This lecture follows a small nanobody (VHH) designed against a GrlR family regulatory protein from *Herbaspirillum*; the sequence below may be a single domain of it.

Target sequence: MKDGFYKVAFHALQPGSGGVVVLRDGQVQGADPQFLYSGSLTQSGDNLSASLTIAGYVPGATSVFGTGGNKFQLQVTGKASGSGFQLSGNSPVPGQPPIQIHGTLIAQLPL

The site combines strand and loop surface. Its strands supply a greasy patch (Phe5, Val20, Val21, Val22, Leu36, Ile106), two basic residues (Lys7, Arg24) and the stretch Gln29 to Asp32. Loops add Ser17, Gly18, Pro33, Tyr57 and the tail residues Leu109, Pro110 and Leu111.

The first baseline was this nanobody, numbered sequentially along the chain shown:

Starting design: QVQLQESGGGLVQAGGSLRLSCAASGNLFDFILMGWYRQAPGKEREFVAAIIIPGLTYYADSVKGRFTISRDNAKNTVYLQMNSLKPEDTAVYYCASLIDDYWGQGTQVTVSS

Predicted structure:
Amino acid sequence: MKDGFYKVAFHALQPGSGGVVVLRDGQVQGADPQFLYSGSLTQSGDNLSASLTIAGYVPGATSVFGTGGNKFQLQVTGKASGSGFQLSGNSPVPGQPPIQIHGTLIAQLPL
Amino acid sequence: QVQLQESGGGLVQAGGSLRLSCAASGNLFDFILMGWYRQAPGKEREFVAAIIIPGLTYYADSVKGRFTISRDNAKNTVYLQMNSLKPEDTAVYYCASLIDDYWGQGTQVTVSS
């Protein structure tokens, strides 16, 4: 994976507006209008694995899982493809379909 | 449709300060990643600073420590505070919404020695 800014789209129980993440030296930081993302990403060949902490930063934040703004963890795996990626993981809510995450490179670092 | 309008440019002495503003209208999703770029005559447009809502910031090495990007989400406005200006900072400064590649018309900053 190239270090850079990525536009991300989420598909889960509810549609999400999407967000932006920055990948730098295996570290992930990002946000959307309601949530902050923080964590790490590891890569072996084309295989990706990420461990993320998700926390709301606005009153009344509602996740794509229908949960509120309280902090939770998300584990996702998938594939790098071209200058983007596709990841999936289990919902933090039992019985929900998995989240699908698609990323597209906006700009490579260093800018 | 996204509209971006820069203001606050002008002529300033080296060592001085200016504050640029970028008034934005449109969908909040389009403003998740906002940035400032600059272009001097005959040069390629270069990155200056970026901000992710709610406040993650990134800077080019040439401006780090001198420039500060910020935002006021209630006013839908992004700012660039430029301190300790140098003649090398002379350029047209552009505000941009980088998710969907929207750009303002630019504002001229001229730093005299």

In its model, CDR1 covered much of the patch: Leu28 touched target Pro33, Phe29 lay over Lys7, Ser17 and Gly18, Ile32 met Val20 and Pro33, and Leu33 reached Phe5, Val20 and Ile106. CDR2 contributed Ile52, Pro54, Leu56 and Tyr58. From CDR3, Ile99 rested on Lys7 and Val20, while Asp100 formed a salt bridge with Lys7. Framework Phe47 contacted Leu111.

Structures and binding outcomes alike were computed by structure prediction; nothing here was measured. Each mutant was compared with the baseline, the best design up to that point.

### Mutant 1: Leu33Ile

Position 33 lies in CDR1. In the baseline, its leucine packed against target Phe5, Val20 and Ile106. The mutation kept the side chain greasy and equal in size, changing only where it branches.

The modelled interaction got much weaker, and the baseline stayed. No reliable placement emerged for Ile33, so there were no new contacts to read. Since size and polarity were unchanged, the side chain's shape probably mattered here.

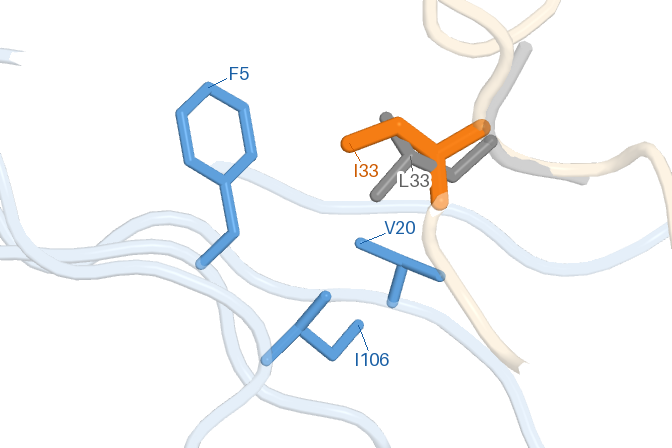
Leu33Ile, with the old side chain in gray, the new one in orange and target residues Phe5, Val20 and Ile106 in blue. Dashes in these pictures mark polar contacts in a single prediction; the text goes by what most predictions agree on, which may be fewer bonds.

### Mutant 2: Ile32Leu

Next door in CDR1, Ile32 touched target Val20 and Pro33. This mutation was also a swap between greasy isomers, in the opposite direction.

This time the modelled interaction got stronger, and Leu32 entered the baseline. Leucine kept Val20, gave up Pro33, and picked up Gly19 and Asp32. With size and polarity again equal, the gain probably came from how the differently branched chain fitted the surface.

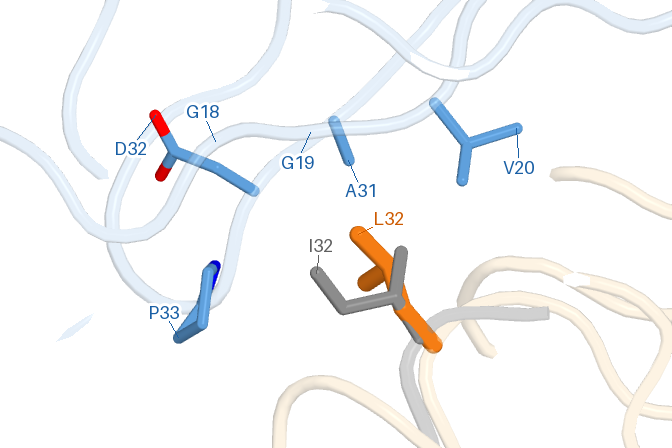
Ile32Leu beside target residues Gly18, Gly19, Val20, Ala31, Asp32 and Pro33.

### Mutant 3: Tyr58Leu

Tyr58, at the end of CDR2, packed on target Phe5 and Val22. Leucine is greasy too, but has neither the aromatic ring nor the hydroxyl.

A much weaker modelled interaction followed, and the baseline was unchanged. Leu58 still touched Phe5, but exchanged Val22 for Leu109 in the tail. Perhaps a purely greasy side chain suited this spot poorly, with basic Arg24 close by.

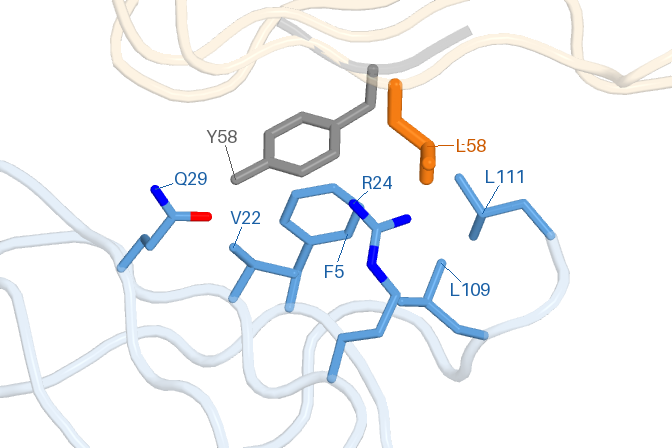
Tyr58Leu, drawn with target residues Phe5, Val22, Arg24, Gln29, Leu109 and Leu111.

### Mutant 4: Leu33Ile + Leu56Arg

Here the CDR1 swap at position 33 returned, now alongside Leu32, and was joined by a CDR2 mutation. Leu33 held its contacts with target Phe5, Val20 and Ile106; Leu56 packed on Gln29. Arginine brought length and positive charge.

The modelled interaction was again much weaker, so the baseline stood. Neither new residue could be placed with confidence. Leu33Ile had already done harm alone, in the earlier background, so this pair cannot show what Arg56 contributed.

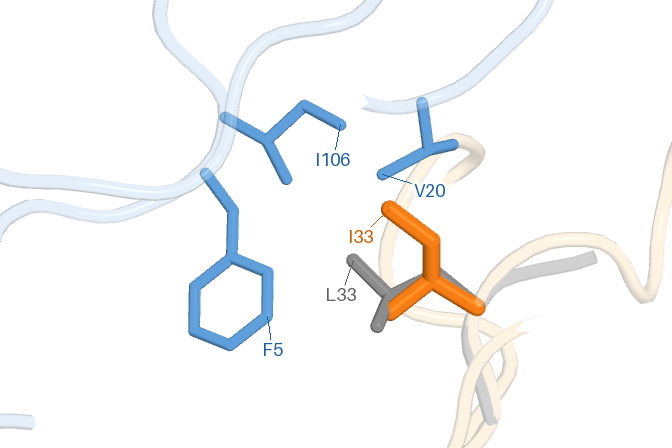
Leu33Ile from this mutant, laid onto the earlier design's pose, with target residues Phe5, Val20 and Ile106.

### Mutant 5: Phe29Tyr + Leu33Ile + Tyr58Gln

Phe29 in CDR1 spanned target Lys7, Ser17, Gly18 and Gly19. Leu33 covered Phe5, Val20 and Ile106, and Tyr58 sat on Phe5 and Val22. The mutations added a hydroxyl at 29, changed the branching at 33, and replaced a ring with an amide at 58.

Together they left the modelled interaction much weaker; the baseline was kept. The model offered no dependable pose for any of the three. Leu33Ile may account for part of the loss, but the other two cannot be judged separately.

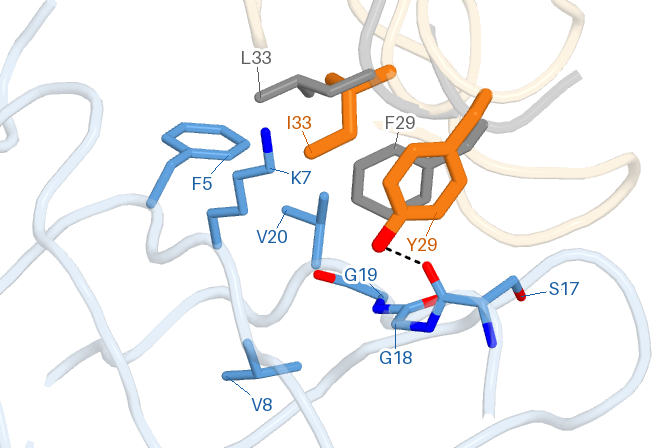
Phe29Tyr and Leu33Ile near target residues Phe5, Lys7, Val8, Ser17, Gly18, Gly19 and Val20.

### Mutant 6: Phe29Ser + Tyr58Ile + Ile99Tyr

This mutant touched three loops. Phe29 contacted target Lys7, Ser17, Gly18 and Gly19; Tyr58 contacted Phe5 and Val22; and Ile99, in CDR3, contacted Lys7 and Val20. Serine is small and polar, isoleucine has no ring, and tyrosine is far bulkier than the residue it replaced.

Computed binding suffered badly: the modelled interaction got much weaker, and the baseline did not move. With no trustworthy placement for the new side chains, the loss cannot be divided among them. Losing the broad ring at 29 is one plausible contributor.

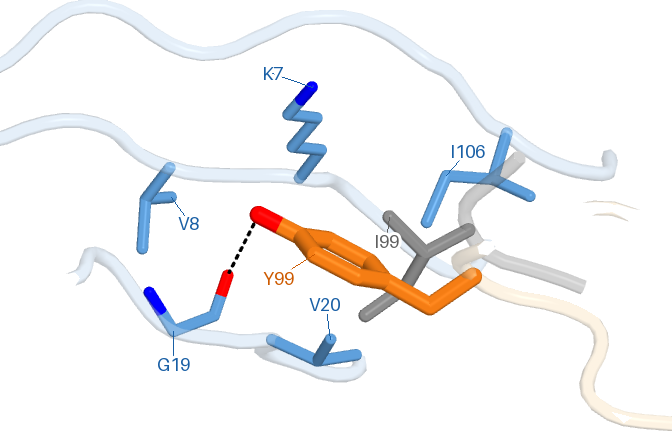
Ile99Tyr, shown with target residues Lys7, Val8, Gly19, Val20 and Ile106.

### Mutant 7: Leu32His + Leu56Thr

Leu32 packed on target Gly19, Val20 and Asp32, and Leu56 on Gln29. Both mutations replaced a greasy side chain with a more polar one.

The result was a much weaker modelled interaction, with the baseline retained. Neither His32 nor Thr56 settled into a reliable position. Polar groups may have been a poor exchange for greasy contact, though the pair does not reveal which mutation cost more.

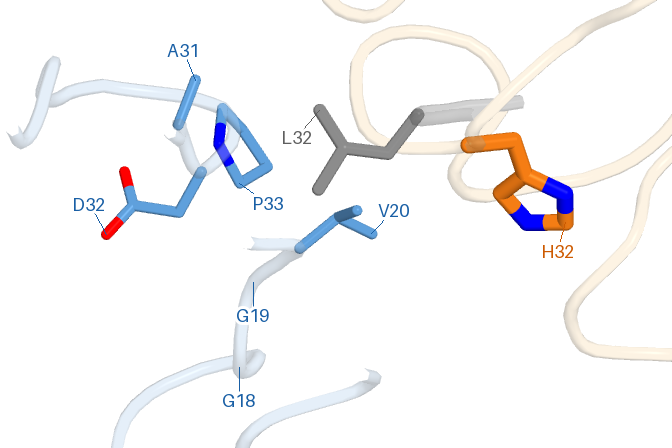
Leu32His, laid onto the earlier design's pose, with target residues Gly18, Gly19, Val20, Ala31, Asp32 and Pro33.

### Mutant 8: Ile52Leu + Gly55Thr + Tyr58Glu

All three mutations fell in CDR2. Ile52 packed on target Phe5 and Val20, Gly55 had no steady contact, and Tyr58 lay against Phe5 and Val22. Glutamate brought a negative charge to 58.

The modelled interaction got stronger, and all three mutations were carried forward. Glu58 formed a salt bridge with target Arg24 while touching Phe5 and Leu111. Leu52 met Val20 and Gly30; Thr55 still had no steady partner. Leu56 gained Phe5 and Val22, while Ile99 lost Lys7. The pairing of opposite charges is a likely source of the gain, but no variant separated it from the other two changes.

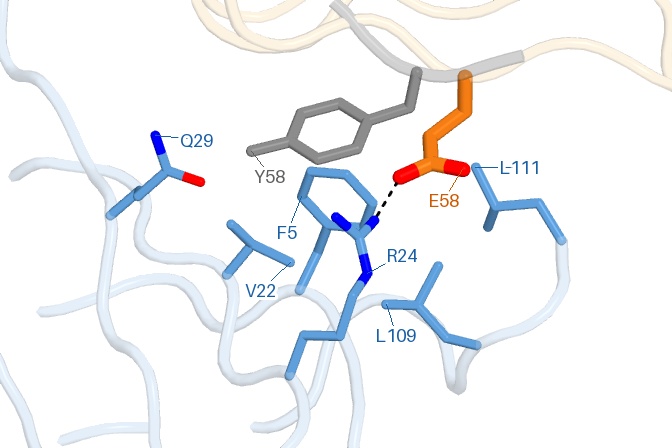
Tyr58Glu near target residues Phe5, Val22, Arg24, Gln29, Leu109 and Leu111.

### Mutant 9: Leu32Gly + Leu52Ile + Glu58Tyr

Two of these mutations restored starting residues, at 52 and 58; the third stripped position 32 of its side chain. Leu32 had touched target Gly19, Val20, Asp32 and Pro33, Leu52 had touched Val20 and Gly30, and Glu58 had held Arg24 along with Phe5 and Leu111.

The modelled interaction became much weaker, and the baseline remained. Gly32 made no steady contact, Ile52 returned to Phe5 and Val20, and Tyr58 to Phe5 and Val22. The whole pose shifted: binder Phe31 now met Asp32 and Pro33 and Ile53 met Ala31, while Leu28 and Phe29 lost contacts. The missing side chain at 32 and missing charge at 58 probably both hurt, in unknown shares.

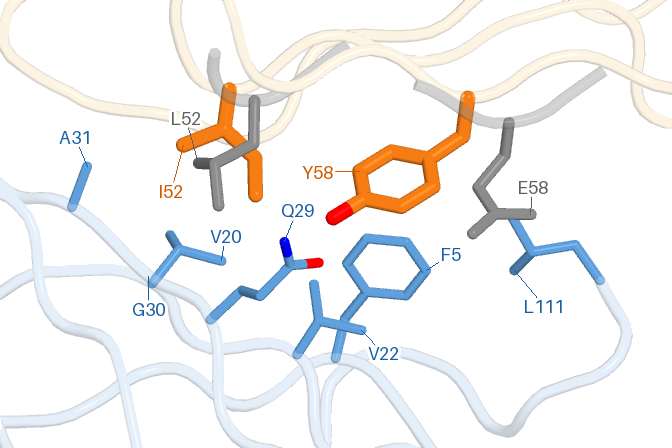
Glu58Tyr and Leu52Ile with target residues Phe5, Val20, Val22, Gln29, Gly30, Ala31 and Leu111.

### Mutant 10: Leu28Asn + Leu56Met + Leu98Val

Leu28 packed on target Pro33; Leu56 on Phe5, Val22 and Gln29; and Leu98, in CDR3, only grazed Ile106. The mutations introduced a polar amide, a flexible thioether and a shorter greasy chain.

Again the modelled interaction was much weaker, leaving the baseline in place. No new side chain had a pose worth interpreting. Asparagine's polarity suited Pro33 less well than leucine's greasiness, which may have contributed, but the three effects remain tangled.

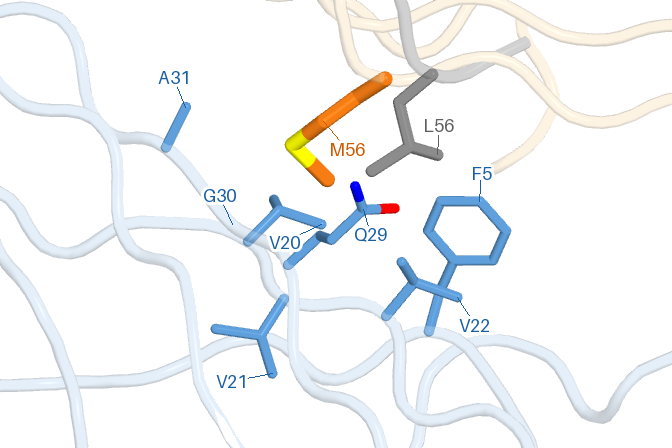
Leu56Met beside target residues Phe5, Val20, Val21, Val22, Gln29, Gly30 and Ala31.

### Mutant 11: Ile53Pro

Ile53, in CDR2, packed on target Leu36. Proline is smaller and makes the backbone more rigid.

The modelled interaction got much weaker, and Ile53 stayed in the baseline. Pro53 made only light contact with Ala31, Leu36 and Tyr57. Neighbouring Pro54 picked up Leu36, but Leu33 lost Ile106 and Glu58 lost Leu111. In this background, the smaller side chain probably gave up more greasy contact than its neighbour recovered.

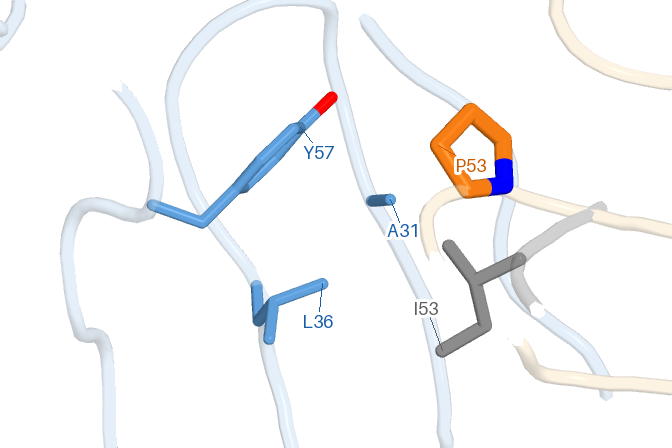
Ile53Pro with target residues Ala31, Leu36 and Tyr57.

### Mutant 12: Leu98Ile + Asp100Asn + Asp101Gly

These mutations sat together in CDR3. Leu98 brushed target Ile106, Asp100 lightly touched Lys7, and Asp101 had no steady contact. Two negative charges were removed.

The modelled interaction weakened greatly, and the baseline held. Ile98 still brushed Ile106, Asn100 lost its hold on Lys7, and Gly101 touched nothing steadily. Elsewhere, Leu33 lost Ile106. Losing negative charge near basic Lys7 is a reasonable suspect, though not an isolated one.

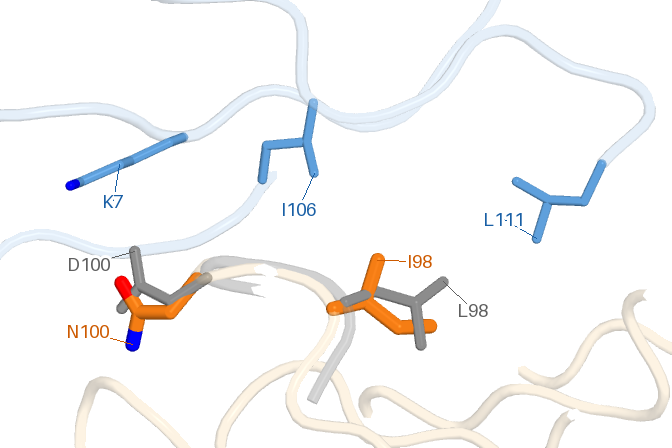
Leu98Ile and Asp100Asn near target residues Lys7, Ile106 and Leu111.

### Mutant 13: Leu28Ile

Leu28, at the edge of CDR1, packed on target Pro33. The mutation exchanged one greasy isomer for another.

The modelled interaction was essentially unchanged, so Leu28 was kept. Ile28 maintained the contact with Pro33, and Glu58 added one with Leu109. Either isomer was probably greasy enough to cover this single proline.

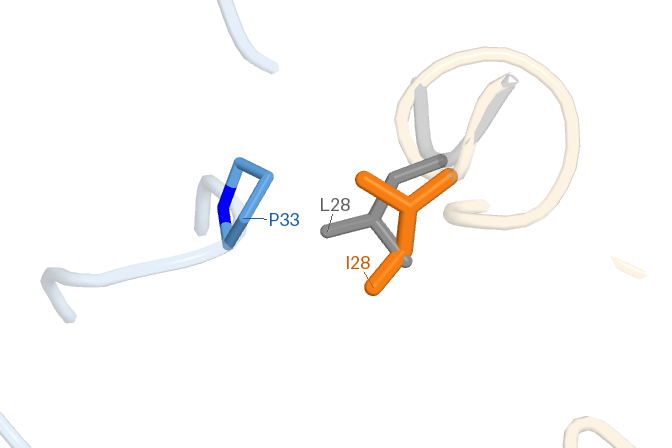
Leu28Ile against target residue Pro33.

### Mutant 14: Ile53Pro + Leu56Phe

The proline at 53 came back, this time with an aromatic residue at 56. Ile53 packed on target Leu36; Leu56 packed on Phe5, Val22 and Gln29.

Now the modelled interaction got stronger, and both mutations joined the baseline. Pro53 formed a backbone-to-backbone hydrogen bond with Gly30 and packed on Ala31. Phe56 covered Phe5, Val22, Arg24 and Leu109. Phe29, Leu32 and Leu52 each gained a contact, although Leu32 lost Gly19 and Pro33, and Leu33 lost Ile106. Pro53 alone had been harmful, so its value probably depended on the larger ring at 56; Phe56 was not tried without it.

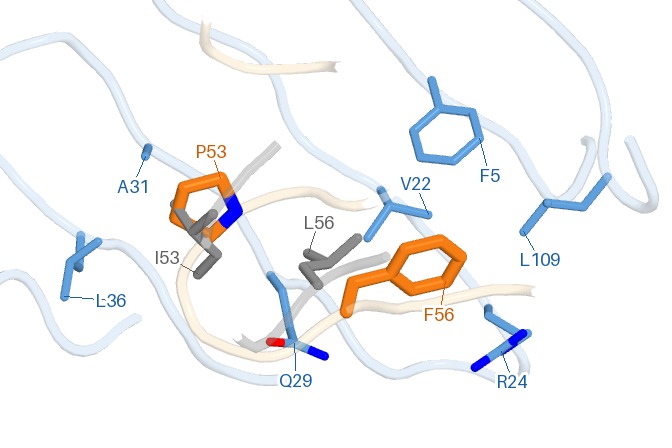
Leu56Phe and Ile53Pro with target residues Phe5, Val22, Arg24, Gln29, Ala31, Leu36 and Leu109.

### Mutant 15: Leu33Val + Leu52Tyr

Leu33 packed on target Phe5 and Val20. Leu52 lay at the centre of the greasy patch, touching Phe5, Val20, Val21, Val22 and Gly30. One mutation shortened a side chain; the other added a large ring with a hydroxyl.

The modelled interaction was much weaker, and the baseline persisted. Neither replacement found a dependable position. A size mismatch at one or both sites is plausible, but the pair does not say which.

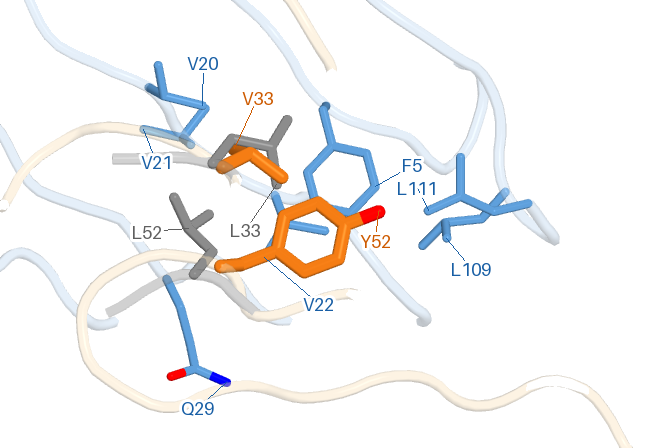
Leu52Tyr and Leu33Val, laid onto the earlier design's pose, with target residues Phe5, Val20, Val21, Val22, Gln29, Leu109 and Leu111.

### Mutant 16: Phe56Pro + Glu58Tyr

Phe56 spread over target Phe5, Val22, Arg24 and Leu109, while Glu58 held its salt bridge with Arg24. The mutations removed the ring at 56 and the charge at 58.

Much weaker was the verdict on the modelled interaction, and the baseline was retained. No placement was reliable enough to show new contacts. Both losses bore on the surface around Arg24, and either could have been responsible.

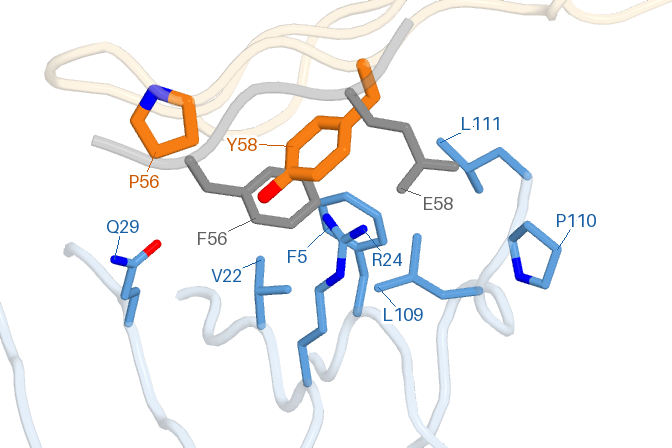
Phe56Pro and Glu58Tyr near target residues Phe5, Val22, Arg24, Gln29, Leu109, Pro110 and Leu111.

### Mutant 17: Phe56Arg

Here position 56 changed alone. Its phenylalanine touched target Phe5, Val22, Arg24 and Leu109; arginine replaced the ring with a long, positively charged chain.

The modelled interaction got much weaker, and Phe56 stayed. Arg56 had no confident placement. A positive charge close to target Arg24 would be expected to meet repulsion, besides losing the aromatic surface.

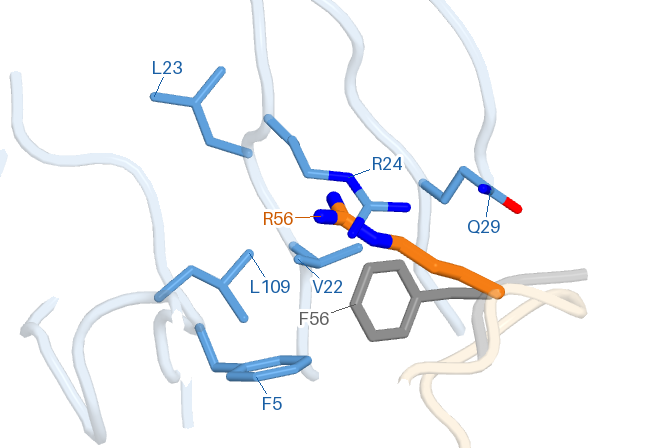
Phe56Arg, laid onto the earlier design's pose, with target residues Phe5, Val22, Leu23, Arg24, Gln29 and Leu109.

### Mutant 18: Leu32His + Ala50Met + Glu58Asp

Leu32 packed on target Val20, Ala31 and Asp32; Ala50, in CDR2, barely met Leu111; and Glu58 bridged to Arg24. Aspartate kept the negative charge on a shorter chain.

The modelled interaction fell off strongly, to much weaker, with no change of baseline. None of the three could be positioned reliably. The shorter acid may have reached Arg24 less well, but histidine and the bulkier methionine are equally open to suspicion.

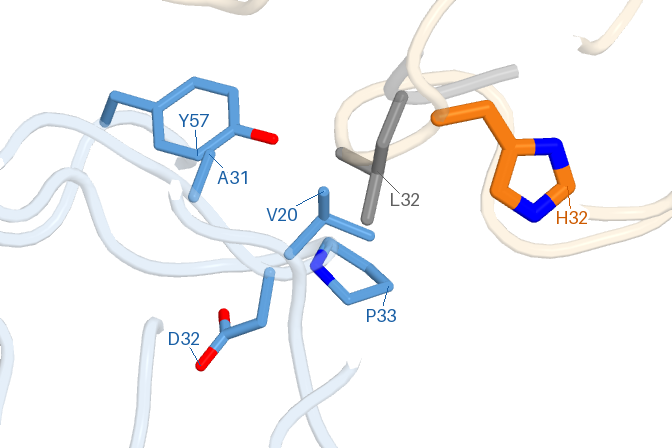
Leu32His, laid onto the earlier design's pose, with target residues Val20, Ala31, Asp32, Pro33 and Tyr57.

### Mutant 19: Phe56Ile

Position 56 again changed alone, from the ring covering target Phe5, Val22, Arg24 and Leu109 to a smaller, branched greasy chain.

The modelled interaction got much weaker, and the baseline kept Phe56. Ile56 touched only Gln29. Phe29 exchanged Val20 for Ser17, Leu32 exchanged Ala31 for Gly19, Leu33 regained Ile106, and Leu52 lost Val21. Isoleucine probably lacked the size and flat aromatic surface to span what phenylalanine had covered.

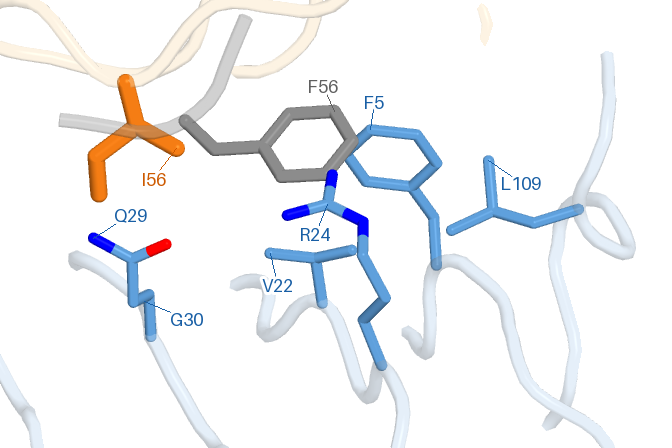
Phe56Ile with target residues Phe5, Val22, Arg24, Gln29, Gly30 and Leu109.

### The design that remained

The overall best was the baseline set by mutant 14. It carried Ile32Leu + Ile52Leu + Ile53Pro + Gly55Thr + Leu56Phe + Tyr58Glu, and its modelled interaction was much stronger than that of the starting design.

Final design: QVQLQESGGGLVQAGGSLRLSCAASGNLFDFLLMGWYRQAPGKEREFVAAILPPTFTEYADSVKGRFTISRDNAKNTVYLQMNSLKPEDTAVYYCASLIDDYWGQGTQVTVSS

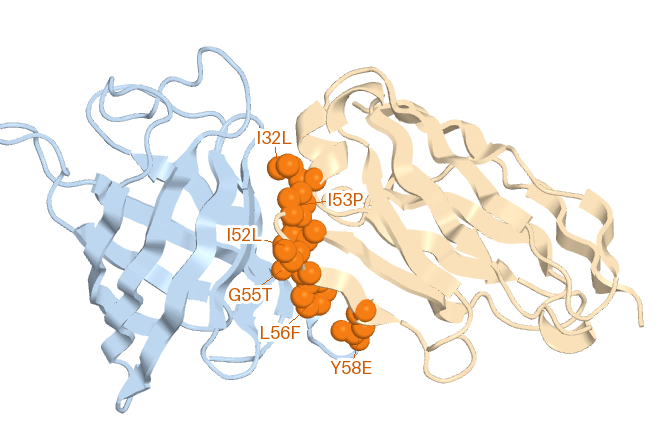
The whole final complex, with the target in pale blue, the binder in pale orange and the side chains that differ from the start as orange spheres.

### What this target wants from a binder

The predictions favored a greasy centre framed by well-placed charges. Leu33 and Leu52 covered Phe5 and Val20, with Leu52 extending to Val21, Val22 and Gly30. Leucine at 33 had the clearer support, since isoleucine failed there alone; leucine at 52 arrived in company. At 32, leucine outperformed isoleucine directly, and mutants carrying histidine or glycine there fared badly, though never as single changes. At 28, leucine and isoleucine were interchangeable.

Position 56 favored a large aromatic side chain across Phe5, Val22, Arg24 and Leu109. Arginine and isoleucine each failed there alone. Proline at 53 was favored only alongside that ring. In the final model, Thr55 hydrogen-bonded to Gln29, partly through its backbone, but its own value was never isolated.

Around the greasy centre, acids faced the target's bases: Glu58 with Arg24, and Asp100 with Lys7. Leucine at 58 was a poor replacement for the original tyrosine, while the case for glutamate, like that for Asp100, rests on combined mutations. Phe29 covered Lys7 and the neighbouring glycines, and both mutants that altered it did poorly, again in company.

The predictions therefore advise keeping large greasy side chains over the central patch, an aromatic ring at 56 and negative charge facing Lys7 and Arg24. They advise against positive charge at 56, and against assuming that greasy residues of equal size can be exchanged freely.